Engineer: The target is a WGR domain-containing protein from Arthrobacter: MSITVMYRRDSRGVLHFREAMYDVDSQEFMLTQGKVGNMGTSSASAGVDEAAAEKRFAAFAAKSAELGYAEIAAEEQFWVVAQYALKSAEGTERDRYLEYKARTALASYFSWRGLGSVEESEFAPGKLNIFTLVPDVPRAVKGMLVVLRDANLDFTKLSIGSAPVADTSSWKRRHPLPAKSPFTLD

The starting nanobody, numbered sequentially along its chain, is: QVQLQESGGGLVQPGSSLRLSCAASGFRSFPLRMHWVRQAPGKGPEWVSIIRIPTGKTNYATSVKGRFSISRDNPSKTLYLQMNSLRPEDSAVYYCARDLSKYYGSNPLLGDYYRGQGTQVTVSS

Analyst: All structures and binding outcomes here are computed predictions, not measurements.

Engineer: What does the first trial, G56→H in the binder's CDR2, do?

Analyst: It is about level by the score, so the starting design remains the parent sequence. Glycine and histidine both only graze target T168, so the added ring finds little to engage.

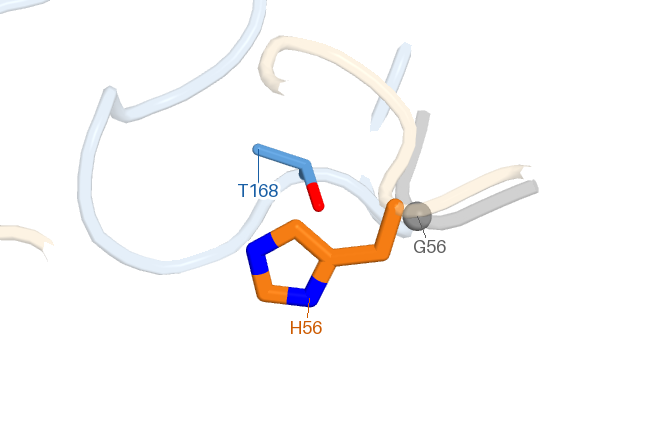
G56→H is shown with target T168, the old residue in gray, the new in orange and the target in blue. These views use one predicted model apiece and draw its polar contacts as dashes; the text counts only contacts that most of the models share.

Engineer: And R98→N, in CDR3?

Analyst: It is roughly neutral in silico and is not kept. Arginine forms a salt bridge with target E120, while asparagine makes no lasting contact, suggesting that this bridge is dispensable.

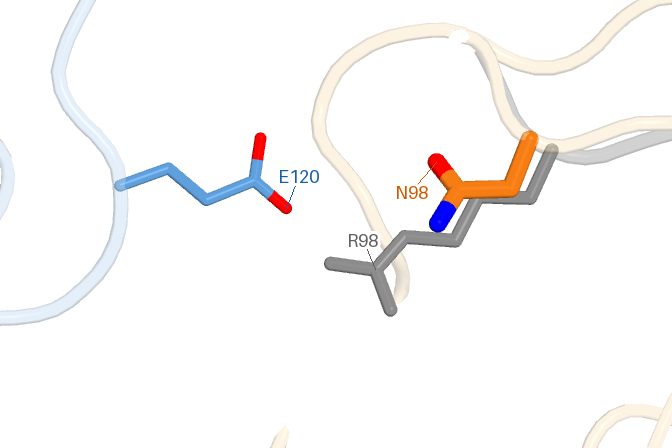
R98→N is shown with target E120.

Engineer: How does P54→N in CDR2 fare?

Analyst: It underperforms in silico and is dropped. Proline rests against target F131, and its backbone hydrogen-bonds to target W171. The variant cannot be placed reliably, so it is only an inference that a flexible, polar residue suits this aromatic patch less well.

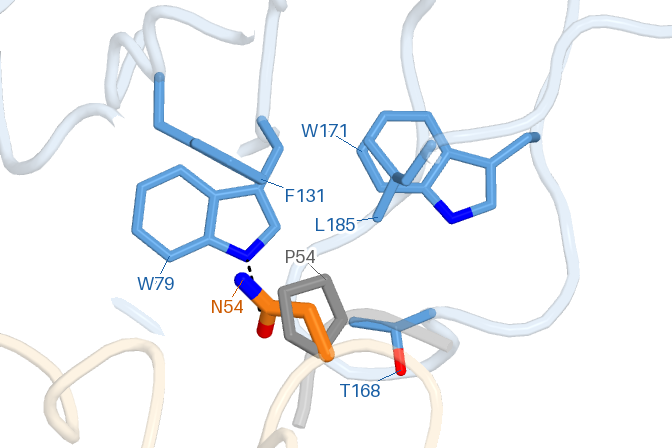
P54→N is shown with target W79, F131 and W171.

Engineer: What about G105→N in CDR3?

Analyst: That is a predicted gain, and it enters the parent sequence. Neither residue holds a contact with the target, while binder R52 loses its packing against target L185 and binder P54 its hydrogen bond to target W171. The contacts do not explain the gain.

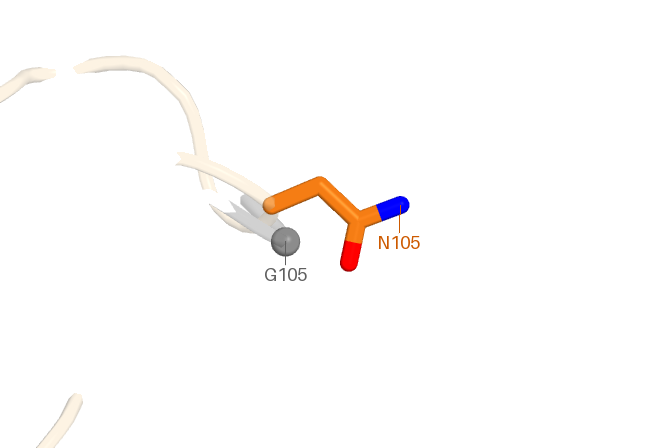
G105→N is shown, with no target residue near enough to draw.

Engineer: What happens with L32→N in CDR1?

Analyst: The predicted loss is large, so leucine stays. It lies against target E120, E122 and F131, whereas the variant has no dependable placement. Leucine probably covers the aromatic ring and the glutamates' carbon stems in a way that polar asparagine cannot.

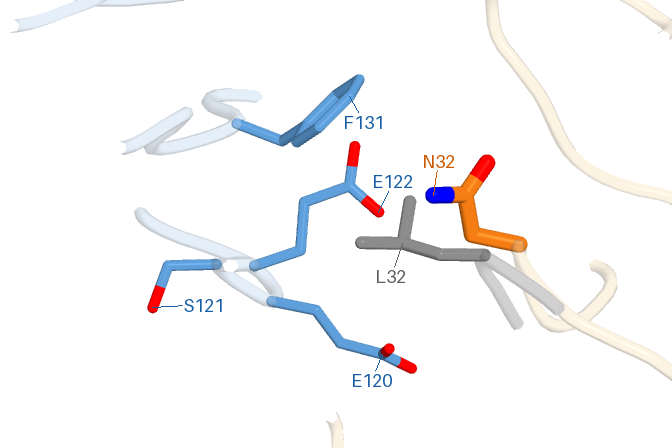
L32→N is laid onto the parent sequence's pose, with target E120, S121, E122 and F131.

Engineer: And F30→I, in the same loop?

Analyst: It is far superior by the score and becomes the parent sequence. Phenylalanine has no stable contact, but isoleucine nestles against target W79 and L133, suggesting that its compact, branched shape fits this hydrophobic patch. Among other shifts, binder P54 regains its bond to target W171, and binder S29 leaves target W79.

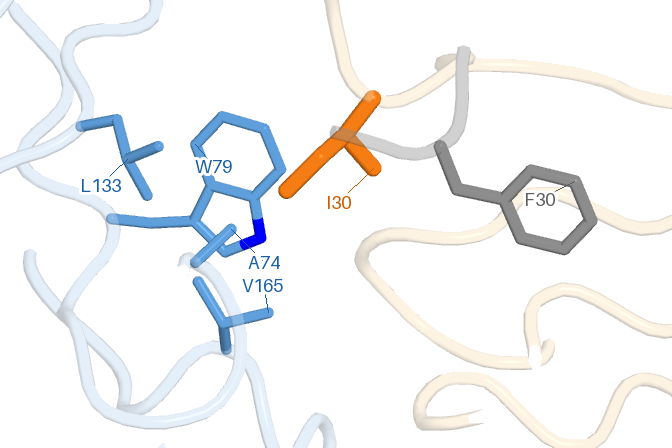
F30→I is shown with target A74, W79, L133 and V165.

Engineer: How does Y103→R in CDR3 compare?

Analyst: It roughly ties in silico, and tyrosine stays. Tyrosine hydrogen-bonds to target R96 and leans on target F123; arginine instead forms a salt bridge with target E90. One set of contacts may offset the other.

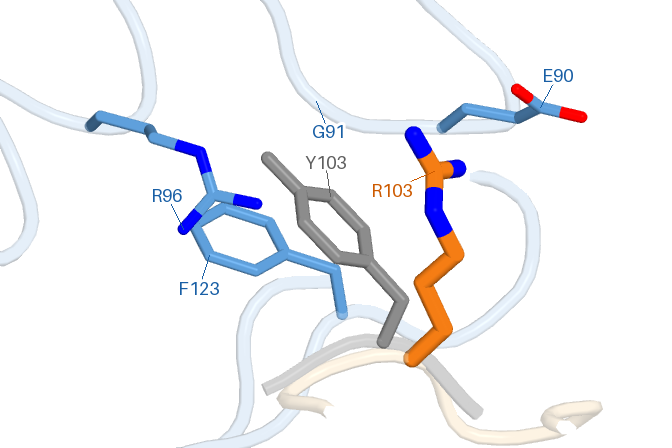
Y103→R is shown with target E90, R96 and F123.

Engineer: What does R52→F in CDR2 give?

Analyst: A large predicted loss, so it is discarded. Arginine forms salt bridges with target E122 and D186. Phenylalanine presses against target E122 and L185, but probably leaves the acidic groups without a partner.

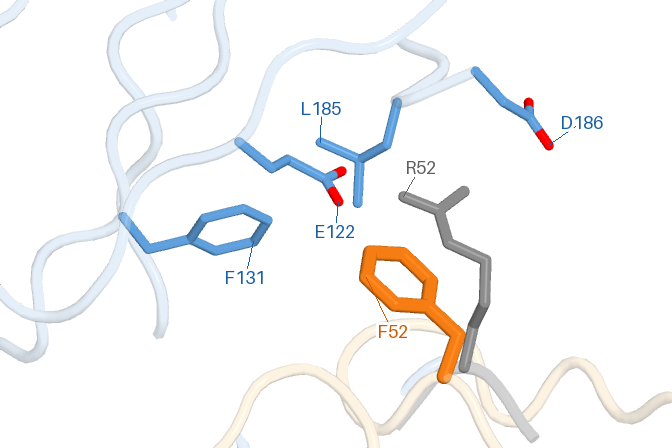
R52→F is shown with target E122, L185 and D186.

Engineer: And the substitution I30→L in CDR1?

Analyst: It underperforms by a wide margin in silico, so isoleucine stays. The packing against target W79 and L133 disappears, and binder K102 comes near the like-charged target R103. Since leucine and phenylalanine are both hydrophobic yet miss the patch, isoleucine's branching next to the backbone may be what matters.

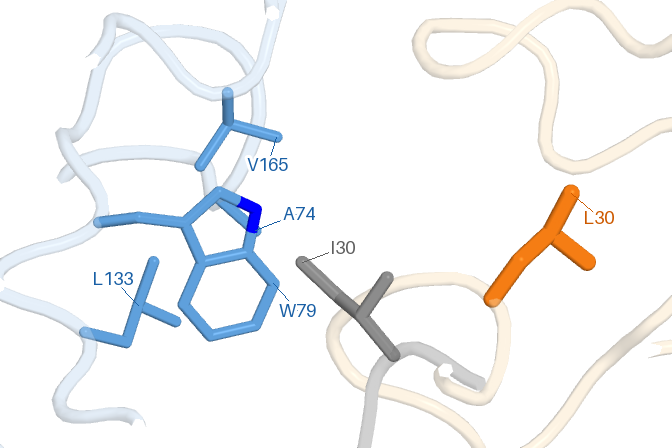
I30→L is shown with target A74, W79, L133 and V165.

Engineer: What comes of K57→T in CDR2?

Analyst: It is inferior by the score and is set aside. Lysine reaches target D186 to form a salt bridge, whereas the short, uncharged threonine holds no contact. Losing a positive charge beside this acidic surface is the likely cost.

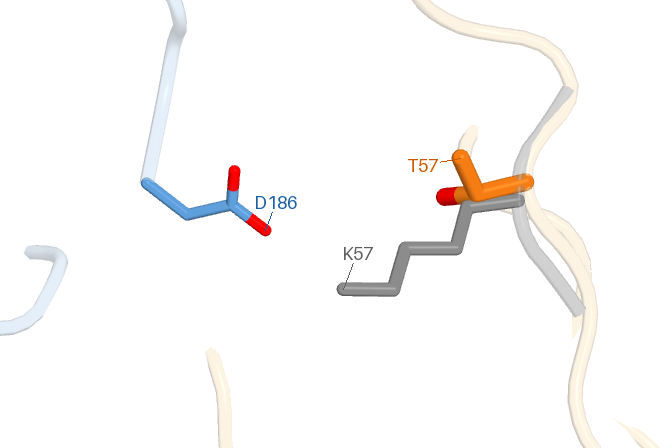
K57→T is shown with target D186.

Engineer: How about R33→S in CDR1?

Analyst: That trial gives a predicted loss, leaving the parent sequence unchanged. Arginine's salt bridge with target E122 goes, and serine seems too short to offer anything in its place.

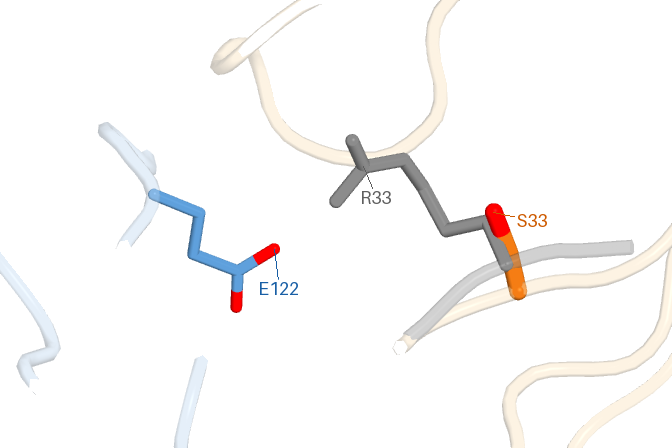
R33→S is shown with target E122.

Engineer: And R33→Y at the same position?

Analyst: It is far inferior to the parent sequence by the score, so arginine stays. Tyrosine does hydrogen-bond to target E122, but a neutral bond apparently cannot replace the charge pair. Taken with serine, this points to a need for positive charge, and the bulky ring may add a penalty.

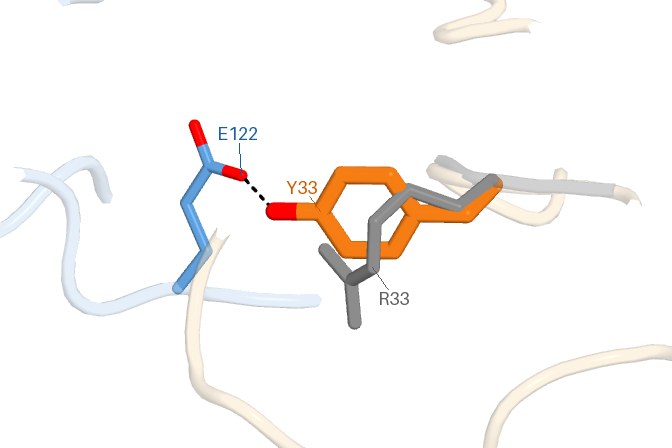
R33→Y is shown with target E122.

Engineer: What does R98→G in CDR3 do?

Analyst: The prediction hardly moves, and the substitution is not adopted. The bridge to target E120 vanishes, while binder Y104 gains packing against target F123. As with asparagine, removing this arginine appears to cost little.

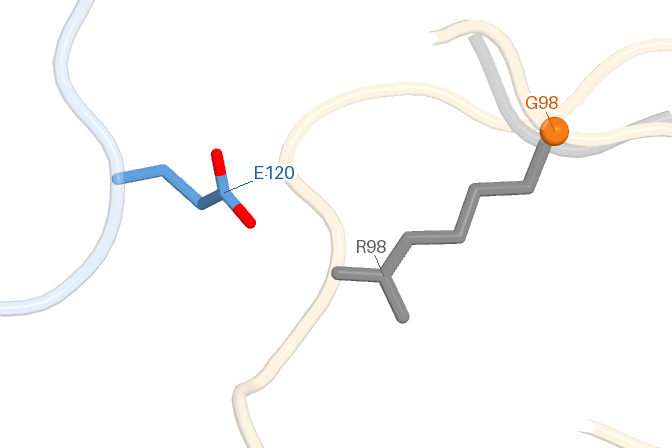
R98→G is shown with target E120.

Engineer: How does R28→K in CDR1 fare?

Analyst: It outperforms the parent sequence in silico and replaces it. Arginine only brushes target E119, and lysine, with the same charge, is just as marginal against target M1 and E119. The bridges from binder R52 to target E122 and from binder K57 to target D186 also drop out, so the contacts leave this gain unexplained.

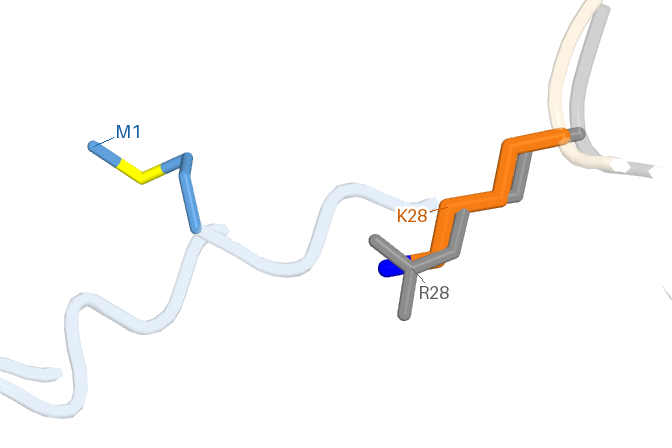
R28→K is shown with target M1.

Engineer: And its neighbour, S29→L?

Analyst: That is a predicted loss, and serine is retained. Its hydrogen bond to target E120 gives way to leucine lying against target E119 and E120. A hydroxyl probably suits these acidic residues better than a hydrocarbon does, even though the bridges from binder R52 and K57 return.

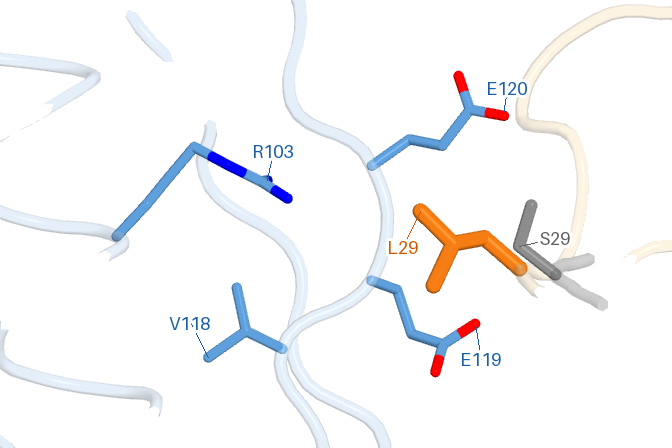
S29→L is shown with target R103, V118, E119 and E120.

Engineer: What about P54→G in CDR2?

Analyst: It underperforms heavily in silico and is rejected. Glycine keeps the backbone hydrogen bond to target W171 but loses the contact with target F131. Together with the asparagine result, this suggests that proline's ring matters, through packing, loop stiffness or both.

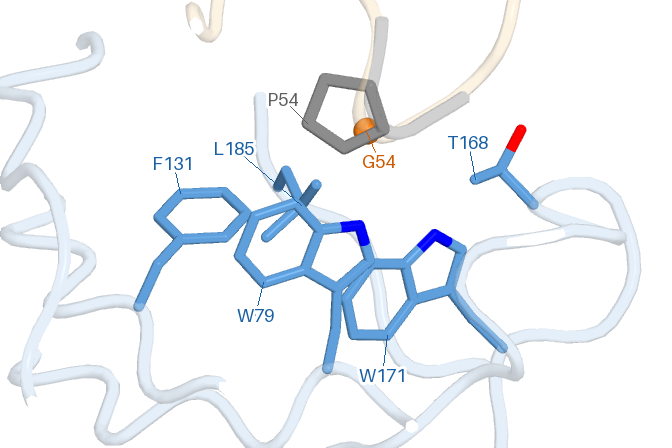
P54→G is shown with target W79, F131 and W171.

Engineer: Which design comes out best overall?

Analyst: The one carrying R28→K + F30→I + G105→N, which is far superior to the start by the score and has a confidently predicted interface: QVQLQESGGGLVQPGSSLRLSCAASGFKSIPLRMHWVRQAPGKGPEWVSIIRIPTGKTNYATSVKGRFSISRDNPSKTLYLQMNSLRPEDSAVYYCARDLSKYYNSNPLLGDYYRGQGTQVTVSS

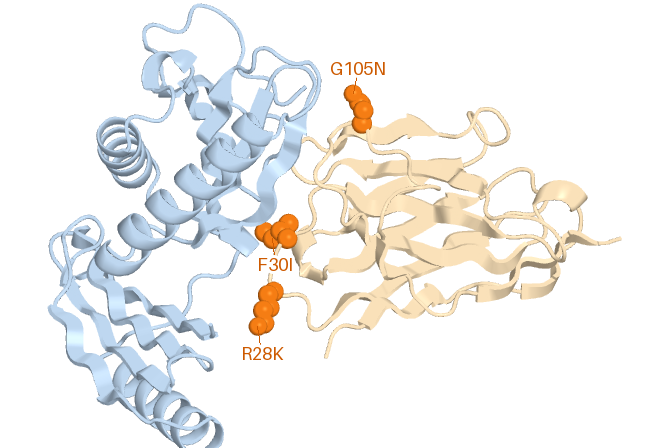
The whole final complex is shown with the target pale blue, the binder pale orange and the side chains that differ from the start as orange spheres.

Engineer: So what does this target want from a binder?

Analyst: The predictions favor closely fitted hydrophobic side chains beside positive charges. On the binder, that means isoleucine at 30 against target W79 and L133, with leucine at 32 and proline at 54 against target F131. For the acidic surface, they favor binder R33 facing target E122 and a small polar serine at 29 facing target E120. Binder R52 and K57 are also preferred to the neutral replacements tried, although their salt bridges do not persist in the final model.

In CDR3, binder K102 and Y104 pair backbones with target F123, and K102 bridges to target E99, but no trial tests either position. Binder K28 and N105 are favored for no clear structural reason, and binder positions 56, 98 and 103 tolerate the substitutions tried.

The predictions argue against removing the binder's positive charge at 33, 52 or 57, putting asparagine at 32 or leucine at 29, and giving up the proline at 54. At 30, shape appears to count as well as hydrophobicity, since even leucine brings a large predicted loss.